The target, NifW nitrogenase stabilizing/protective protein from unclassified *Xanthobacter*: MSVLETLKSLSSAEEFFSTLQVDYQPEVLQVLRLHILRRMGQYLVSADFEGQSDEEIFTAAQSMLAQAYQDFIKSNPMAERVFKVLKEHDPNREPVPGPKPAFVPLTSLTTGS
The starting binder, a 73-residue minibinder: KRKEWVEIFRRFGGDYASFKKLIEKIAKEIESDEEMDEFLDALIEVIERIEDEELRKRLLRMADSWLMKNIFN

Predicted starting complex, target first:
Amino acid sequence: MSVLETLKSLSSAEEFFSTLQVDYQPEVLQVLRLHILRRMGQYLVSADFEGQSDEEIFTAAQSMLAQAYQDFIKSNPMAERVFKVLKEHDPNREPVPGPKPAFVPLTSLTTGS
Amino acid sequence: KRKEWVEIFRRFGGDYASFKKLIEKIAKEIESDEEMDEFLDALIEVIERIEDEELRKRLLRMADSWLMKNIFN
């Protein structure tokens, strides 16, 4: 199976990175995966692989994926968006039992203070 | 816009088929790169917050595949 046929058979971002042997940080991929794949698609649409061997296609695809990944980590706006999203979706706002009952029986005892 | 999409997915996208239909429907309405960036952020956010691990993994693969279909077509 050719390199291009192999790439067409992949169905996840992790498979692209594994197959093309491009290193990535799982935490970065978790939040940028769709952006990286969209950018990789833009590179591939403009690529011309006619006349290239499988080795040349592999190297070019590897470089394109690495570049797509770097496009989004070079500047920090995506990292800031990731941090903001995780902070806003913090489910650990534990339901503290409500404040102590503000009510006391019939009368509050004043200690004469 | 992003919070609106997250709410739509939360309200109407409780299963794989409903989620896929929502993705395809919303994506057709997006006209700019900025809106697409915000939609992809919302999509990632919603999928990553799904507690059902099997559904979450299926949806991640579906979202990746949706984008990858345009790479080779």
């Amino acid at each position: 199976m050719s390199v291009l046929e192999t790439l067409k058979s992949l169905s996840s971002a992790e498979e692209f990175f594994s197959t093309l042997q491009v290193d990535y940080q799982p935490e970065v991929l978790q939040v940028l995966r769709l952006h990286i794949l969209r950018r990789m698609g833009q590179y591939l649409v403009s690529a011309d692989f006619e006349g290239q061997s499988d080795e040349e296609i592999f190297t070019a695809a590897q470089s394109m994926l690495a570049q797509a990944y770097q496009d989004f980590i070079k500047s920090n706006p995506m990292a800031e968006r990731v941090f903001k999203v995780l902070k806003e979706h913090d489910p650990n706002r534990e339901p503290v039992p409500g404040p102590k009952p503000a009510f006391v029986p019939l009368t509050s005892l004043t200690t004469g203070s | 816009k992003r919070k609106e999409w997250v709410e739509i997915f939360r309200r109407f996208g409780g299963d794989y088929a409903s989620f896929k239909k929502l993705i395809e429907k919303i994506a057709k309405e997006i006209e700019s790169d900025e809106e697409m960036d915000e939609f992809l952020d919302a999509l990632i956010e919603v999928i990553e917050r799904i507690e059902d691990e099997e559904l979450r993994k299926r949806l991640l693969r579906m979202a990746d595949s949706w984008l990858m279909k345009n790479i080779f077509n």

NifW is known for helping protect nitrogenase from oxygen. The binder sets its helices 3 and 4 against a target helix whose exposed face mixes greasy residues (V31, L34, L37, L44) with basic ones (R33, R38). Nearby lie the target's H35, the loop residues L10, S11 and S12, and F16. Helix 3 of the binder brings acids D33, D37 and D41 and leucines L40 and L43; helix 4 brings D64, L67, M68, I71 and F72. Every structure and every change in binding described here is computed by a structure prediction model; nothing has been measured in the lab.

Binder E48, on helix 3, hydrogen-bonds to the target's Q30 and rests against it, while its neighbor E45 has no steady target contact. What happens with E48R and E45D together?

The modelled interface holds level, so the parent stays as it is. R48 only grazes Q30 and V31, and D45 still touches nothing. Perhaps the lost hydrogen bond matters little at this edge, though the pair cannot show that for either residue alone.

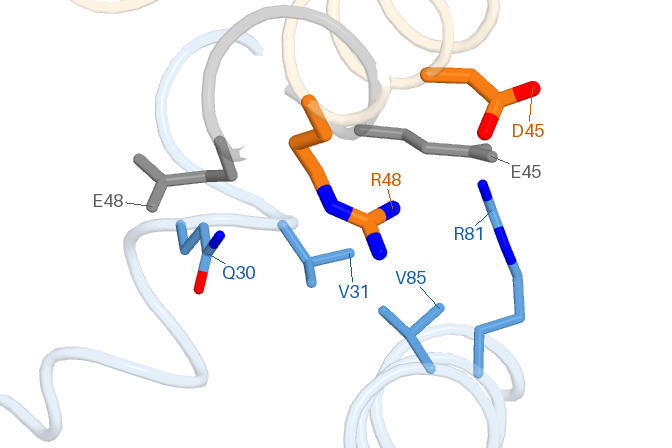
E48R and E45D in close-up, with the old side chains gray, the new ones orange, and target residues Q30, V31, R81 and V85 blue. Here and below, any dashes link polar atoms that lie close in one sampled model; the description keeps to bonds found in a majority of the models.

Suppose E48R is instead paired with R61I. Binder R61, on helix 4, hydrogen-bonds to target S11 and forms a salt bridge with target E15. Does the design suffer?

Again there is no real change, and the parent is kept. I61 makes only slight contact with S11, and isoleucine has no charge to offer E15. The salt bridge between binder D41 and target R81 also disappears. These contacts look dispensable in the model, but the contacts do not explain why.

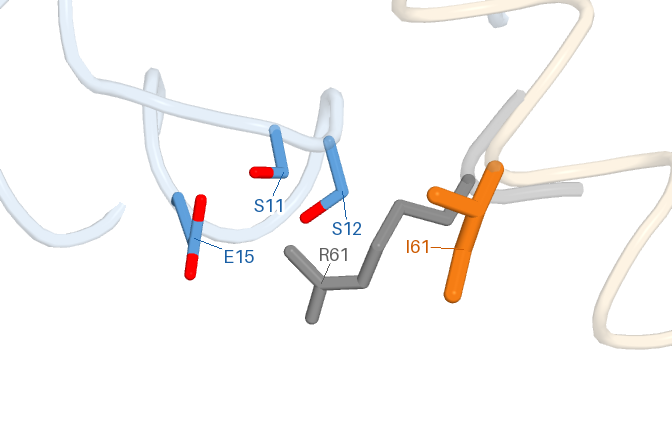
R61I in close-up, with target residues S11, S12 and E15.

Now E48 becomes leucine, E48L, alongside S65E. Binder S65, on helix 4, uses its side chain to hydrogen-bond to the backbone of target S11. Is a greasy residue at 48 and an acid at 65 a good exchange?

The modelled interface improves, and both substitutions carry forward into the parent. L48 lies against Q30 and V31, while E65 only brushes S11. The binder also shifts, bringing L67 and I71 against target R38. A plausible reason is that leucine suits the hydrophobic V31, but the step does not separate the two substitutions.

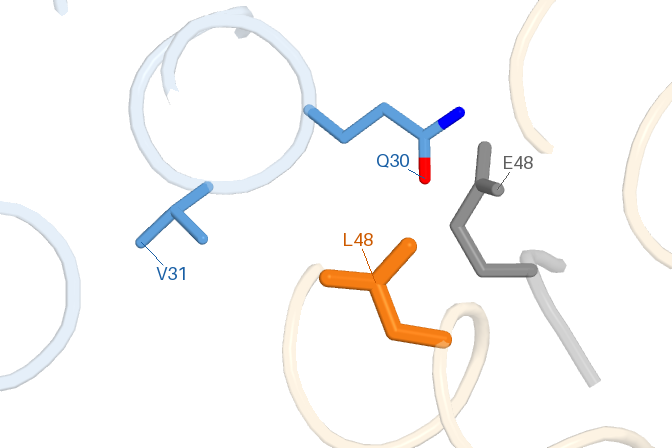
E48L in close-up, with target residues Q30 and V31.

The next step joins L60T to E38A. Binder L60, on helix 4, has only marginal contact with target R33; E38, on helix 3, has no steady contact. Which way does the prediction go?

This version is expected to be a stronger binder and becomes the new parent. T60 settles against R33, and A38 remains without a partner. A small polar side chain may sit more comfortably beside an arginine than leucine does, although E38A could also contribute.

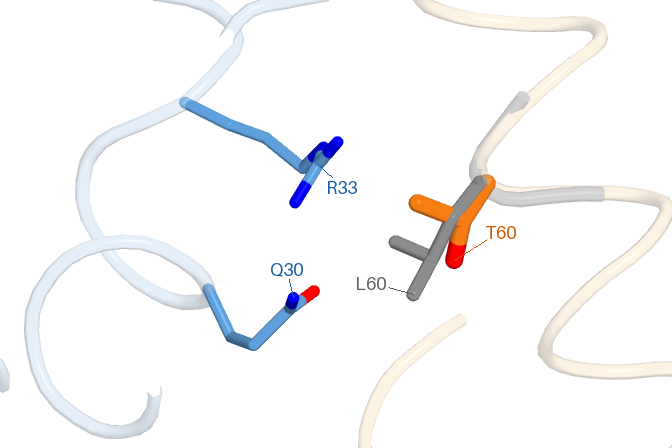
L60T in close-up, with target residues Q30 and R33.

Can a longer, more flexible side chain do better at binder position 71? I71, on helix 4, touches target R38 and G41. I71M is tried with E65Q, where E65 barely reaches target S11.

The modelled interface deteriorates, and the parent stands. This happens even though M71 reaches F16, L37, M40, G41 and L44, and Q65 now rests on S11. The binder shifts and F72 loses target V45. More contacts do not mean a better prediction here; methionine's flexibility may be a cost.

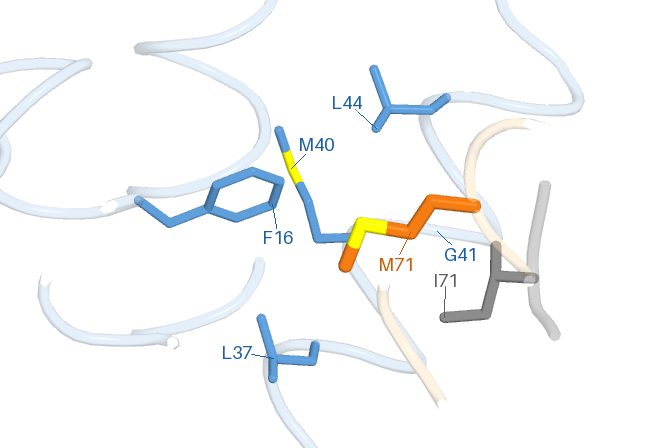
I71M in close-up, the old binder laid onto the new pose, with target residues F16, L37, M40, G41 and L44.

E65Q returns, this time with F9L. Binder F9, on helix 1, has no steady target contact. Does the new partner change the result?

It is predicted to be a weaker binder, so neither substitution is kept. Q65 does rest against S11, but the pose moves: L48 loses V31, I71 loses R38 and F72 loses V45. Leucine is smaller than phenylalanine, so F9L may disturb the binder's own packing, but the contribution of each substitution stays open.

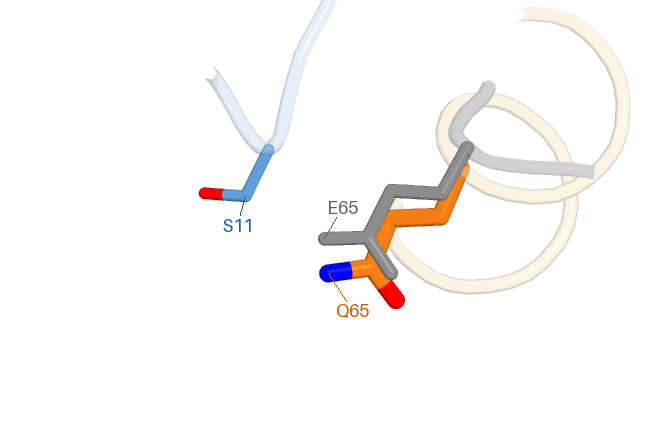
E65Q in close-up, the old binder laid onto the new pose, with target residue S11.

What is a single acid worth? Binder D37, on helix 3, forms a salt bridge with target R38. The step combines D37A with N73Q, at a terminal residue that has no steady target contact.

The modelled interface deteriorates sharply, and the parent is retained. A37 has only faint contact with H35 and R38, and the pose shifts, costing M68 its contact with L37. Losing the negative charge opposite R38 is the likeliest reason, since N73 touches nothing before or after.

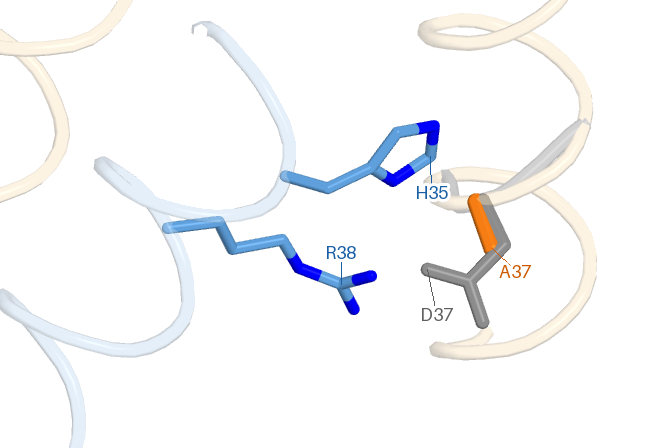
D37A in close-up, the old binder laid onto the new pose, with target residues H35 and R38.

Consider two hydrophobic exchanges on helix 4, M68I and I71M. Binder M68 covers target S11, F16 and L37; I71 meets R38 and G41. Does swapping these shapes help?

The result is a weaker predicted binder, and the parent is unchanged. I68 keeps all of M68's contacts and adds S12, while M71 spreads over F16, L37, M40, G41 and L44. Yet the pose shifts, and L67 loses R38. Side-chain shape seems to matter beyond the contacts gained.

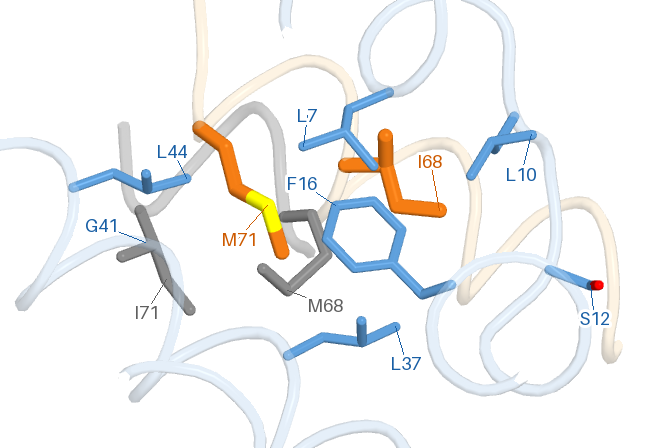
M68I and I71M in close-up, the old binder laid onto the new pose, with target residues L7, L10, S12, F16, L37, G41 and L44.

Binder L67, on helix 4, lies against target L34, L37 and R38. L67V trims it, and E53G alters a helix 4 residue with no steady target contact. Would the interface notice?

It does: the modelled interface worsens, and the parent remains. V67 touches the same three residues, so the contact list gives no explanation. Valine fills less space, and glycine tends to loosen helices; either could contribute.

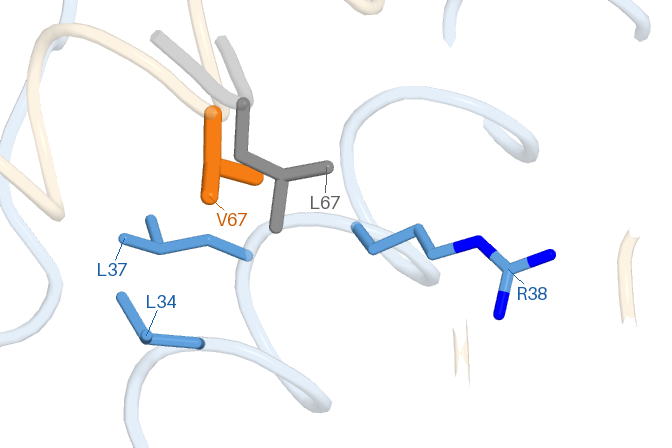
L67V in close-up, with target residues L34, L37 and R38.

At binder position 44, on helix 3, isoleucine sits against target V31 and L34. How does I44M fare when paired with E65Q?

Much worse in the model, so the parent keeps I44 and E65. M44 trades V31 for R33 while holding L34, and Q65 rests against S11. The hydrophobic V31 is probably a better neighbor for this position than charged R33, though E65Q is also present.

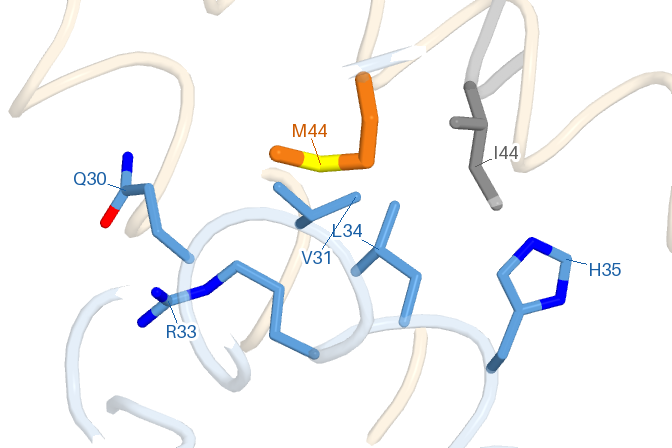
I44M in close-up, with target residues Q30, V31, R33, L34 and H35.

Two greasy residues near the end of helix 4 now become charged: I71E and F72R. Binder I71 touches target R38 and G41; F72 touches K8, L44 and V45. Can the interface tolerate this?

The prediction stays about even, and the parent is not replaced. E71 keeps R38 and G41, where its negative charge can suit the arginine. R72 merely skims K8, a residue of like charge. A gain at one position may offset a loss at the other, but the step cannot confirm it.

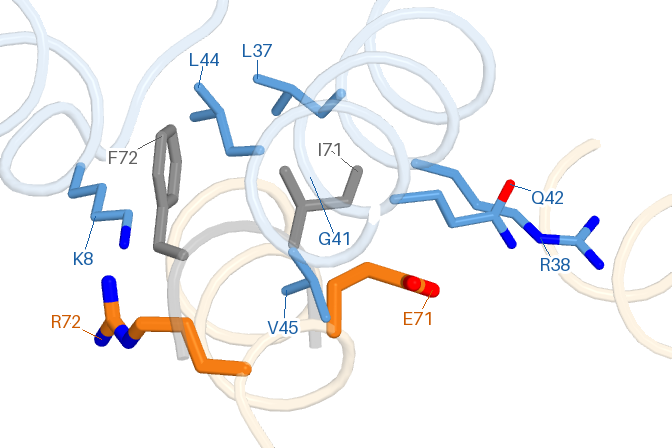
I71E and F72R in close-up, with target residues K8, L37, R38, G41, Q42, L44 and V45.

What if two central hydrophobics are only slightly reshaped? I44V shortens the side chain facing target V31 and L34; L67I changes the branching of the one facing L34, L37 and R38.

The design is expected to be a far weaker binder, and the parent stays. V44 and I67 keep their predecessors' contacts, and D41 even regains a salt bridge with R81. Elsewhere, L48 loses V31 and M68 loses L37. Small changes in shape may disturb the fit, but which one matters more is unresolved.

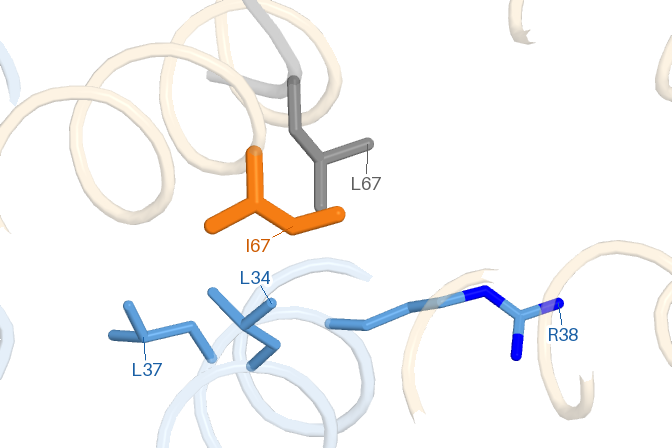
L67I in close-up, with target residues L34, L37 and R38.

Binder D41, on helix 3, hydrogen-bonds to target H35. D41S keeps a polar group there, while A27L enlarges a helix 2 residue with no steady target contact. Is a hydrogen bond enough?

The modelled interface declines steeply, leaving the parent in place. S41 still hydrogen-bonds to H35, but L40 loses H35 and L67 loses R38. Serine lacks aspartate's negative charge, which may suit this basic area; the bulkier L27 might equally disturb the binder itself.

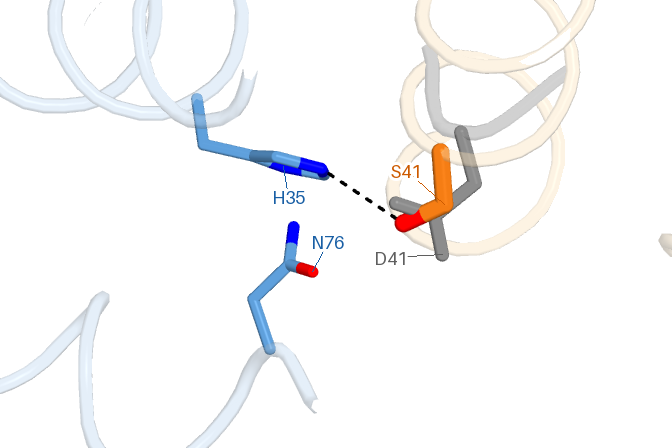
D41S in close-up, with target residues H35 and N76.

Binder L40, on helix 3, rests on target L34, H35 and R38, while F72 covers K8, L44 and V45. What follows from L40K with F72H?

The prediction collapses: it is far worse, and the model no longer places the binder reliably. The parent survives. With no trustworthy pose, new contacts cannot be read. Putting a positive lysine near R38 is a likely problem, but F72H may share the blame.

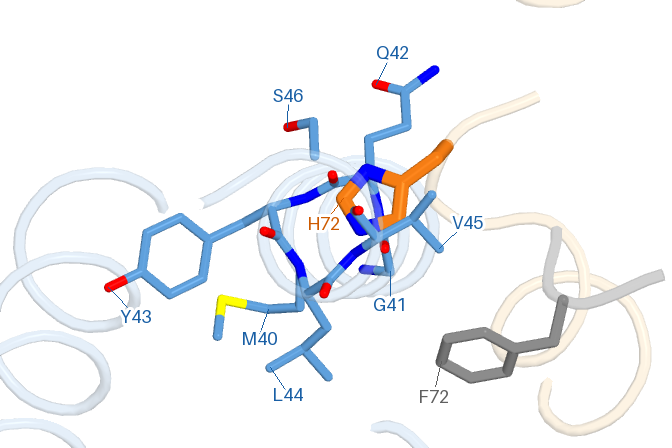
F72H in close-up, the variant laid onto the earlier design's pose, with target residues M40, G41, Q42, Y43, L44, V45 and S46.

Next, D33A and I44T. Binder D33, on helix 3, forms a salt bridge with target R38, and I44 lies against V31 and L34. How much do charge and grease matter here?

The modelled interface weakens, and the parent is kept. A33 has little hold on R38; T44 keeps V31 but loses L34. Lost charge pairing and reduced hydrophobic cover both fit the result, without showing which dominates.

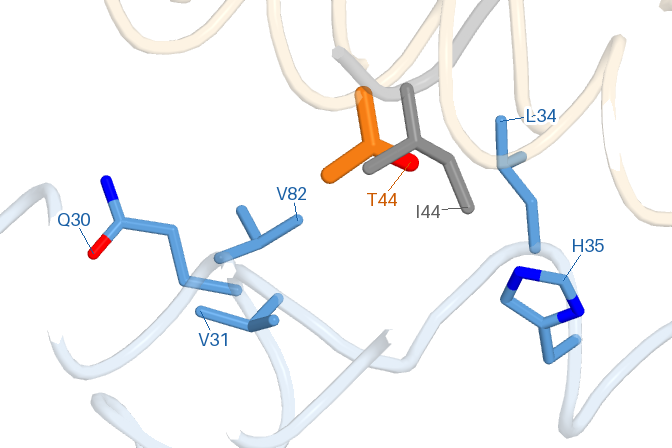
I44T in close-up, with target residues Q30, V31, L34, H35 and V82.

D41S and I44M now meet in one design. In the parent, binder D41 hydrogen-bonds to target H35 and I44 covers V31 and L34. Could they compensate for each other?

They do not: the predicted binding falls heavily, and neither is adopted. S41 again keeps the H35 hydrogen bond, and M44 again swaps V31 for R33. The missing negative charge and the altered hydrophobic fit are both reasonable suspects.

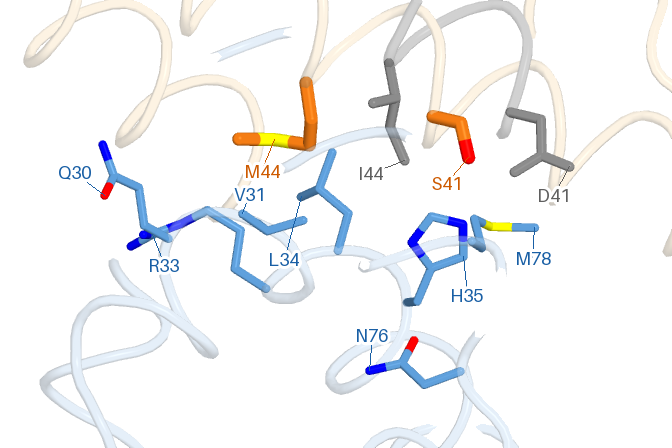
I44M and D41S in close-up, with target residues Q30, V31, R33, L34, H35, N76 and M78.

Binder D64, on helix 4, forms a salt bridge with target R33, and its side chain hydrogen-bonds to the backbone of A13. M68 covers S11, F16 and L37. What do D64E and M68Q do?

The modelled interface deteriorates, so the parent holds. E64 preserves the salt bridge and the hydrogen bond, but Q68 retains only S11. Polar glutamine is probably a poor match for F16 and L37, although D64E cannot be cleared.

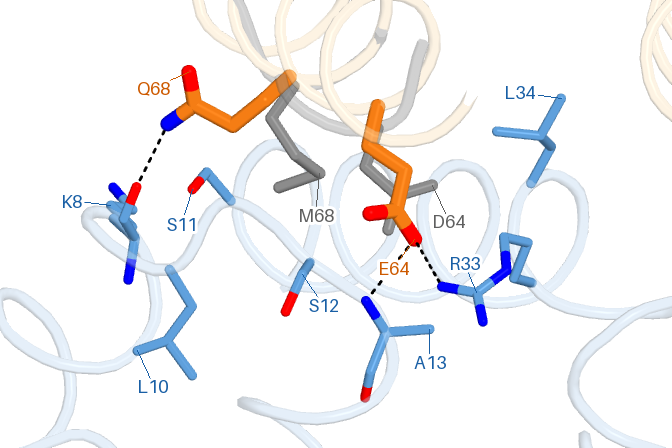
D64E and M68Q in close-up, with target residues K8, L10, S11, S12, A13, R33 and L34.

Can L40M and L67I preserve the hydrophobic center? Binder L40 touches target L34, H35 and R38; L67 touches L34, L37 and R38.

The variant is expected to be a weaker binder, and the parent goes unchanged. Both new residues keep the old contacts, but the pose shifts and D37 loses its salt bridge with R38. Leucine's shape may help hold the helices in register, an inference that the contacts alone do not prove.

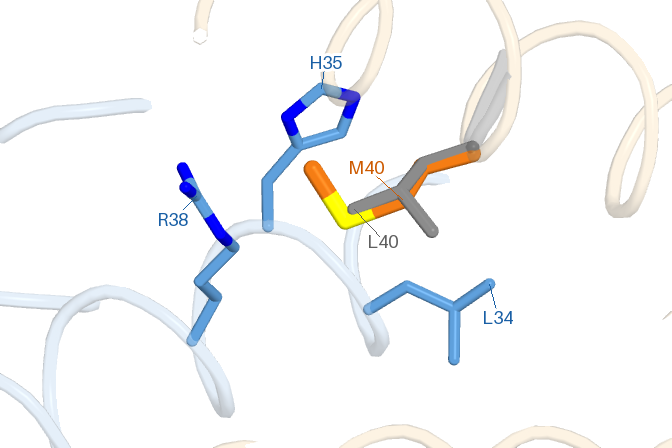
L40M in close-up, the old binder laid onto the new pose, with target residues L34, H35 and R38.

The best design is therefore the parent carrying E38A, E48L, L60T and S65E, predicted to be a far stronger binder than the starting design: KRKEWVEIFRRFGGDYASFKKLIEKIAKEIESDEEMDAFLDALIEVILRIEDEELRKRLTRMADEWLMKNIFN

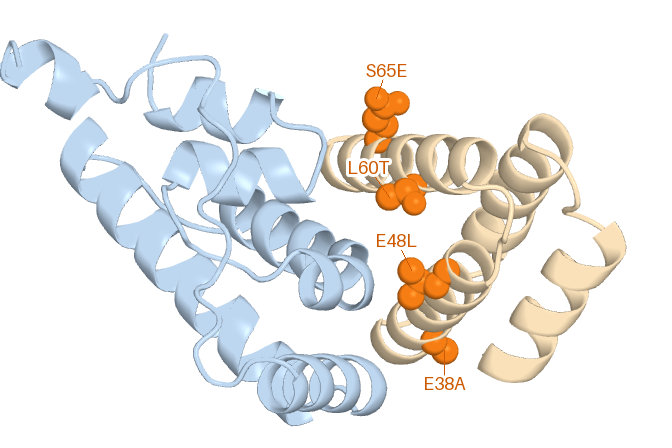
The whole complex, with the target pale blue, the binder pale orange, and the side chains that differ from the start shown as orange spheres.

What, then, does this target want from a binder? The predictions favor a hydrophobic center on helices 3 and 4: leucine at 40 and 67, isoleucine at 44 and methionine at 68, facing target V31, L34, L37 and F16. Every replacement tried at these positions comes with a decline, even when contacts persist, but always alongside another substitution. Around that center, the predictions favor acids: D37, most clearly, and D33 facing R38, D41 by H35, and D64 by R33. For D41, keeping the hydrogen bond with serine does not rescue either design.

The edges are less settled. Leucine at 48 and threonine at 60 belong to improved designs, as do glutamate at 65 and alanine at 38, but each arrives with a partner. E65Q appears only in weaker designs, so it earns no support. At 71, methionine accompanies declines despite added contacts, while glutamate, paired with F72R, roughly holds level. What the predictions advise against is removing acids near R38, placing a positive charge at 40, or reshaping the central hydrophobics merely to collect more contacts.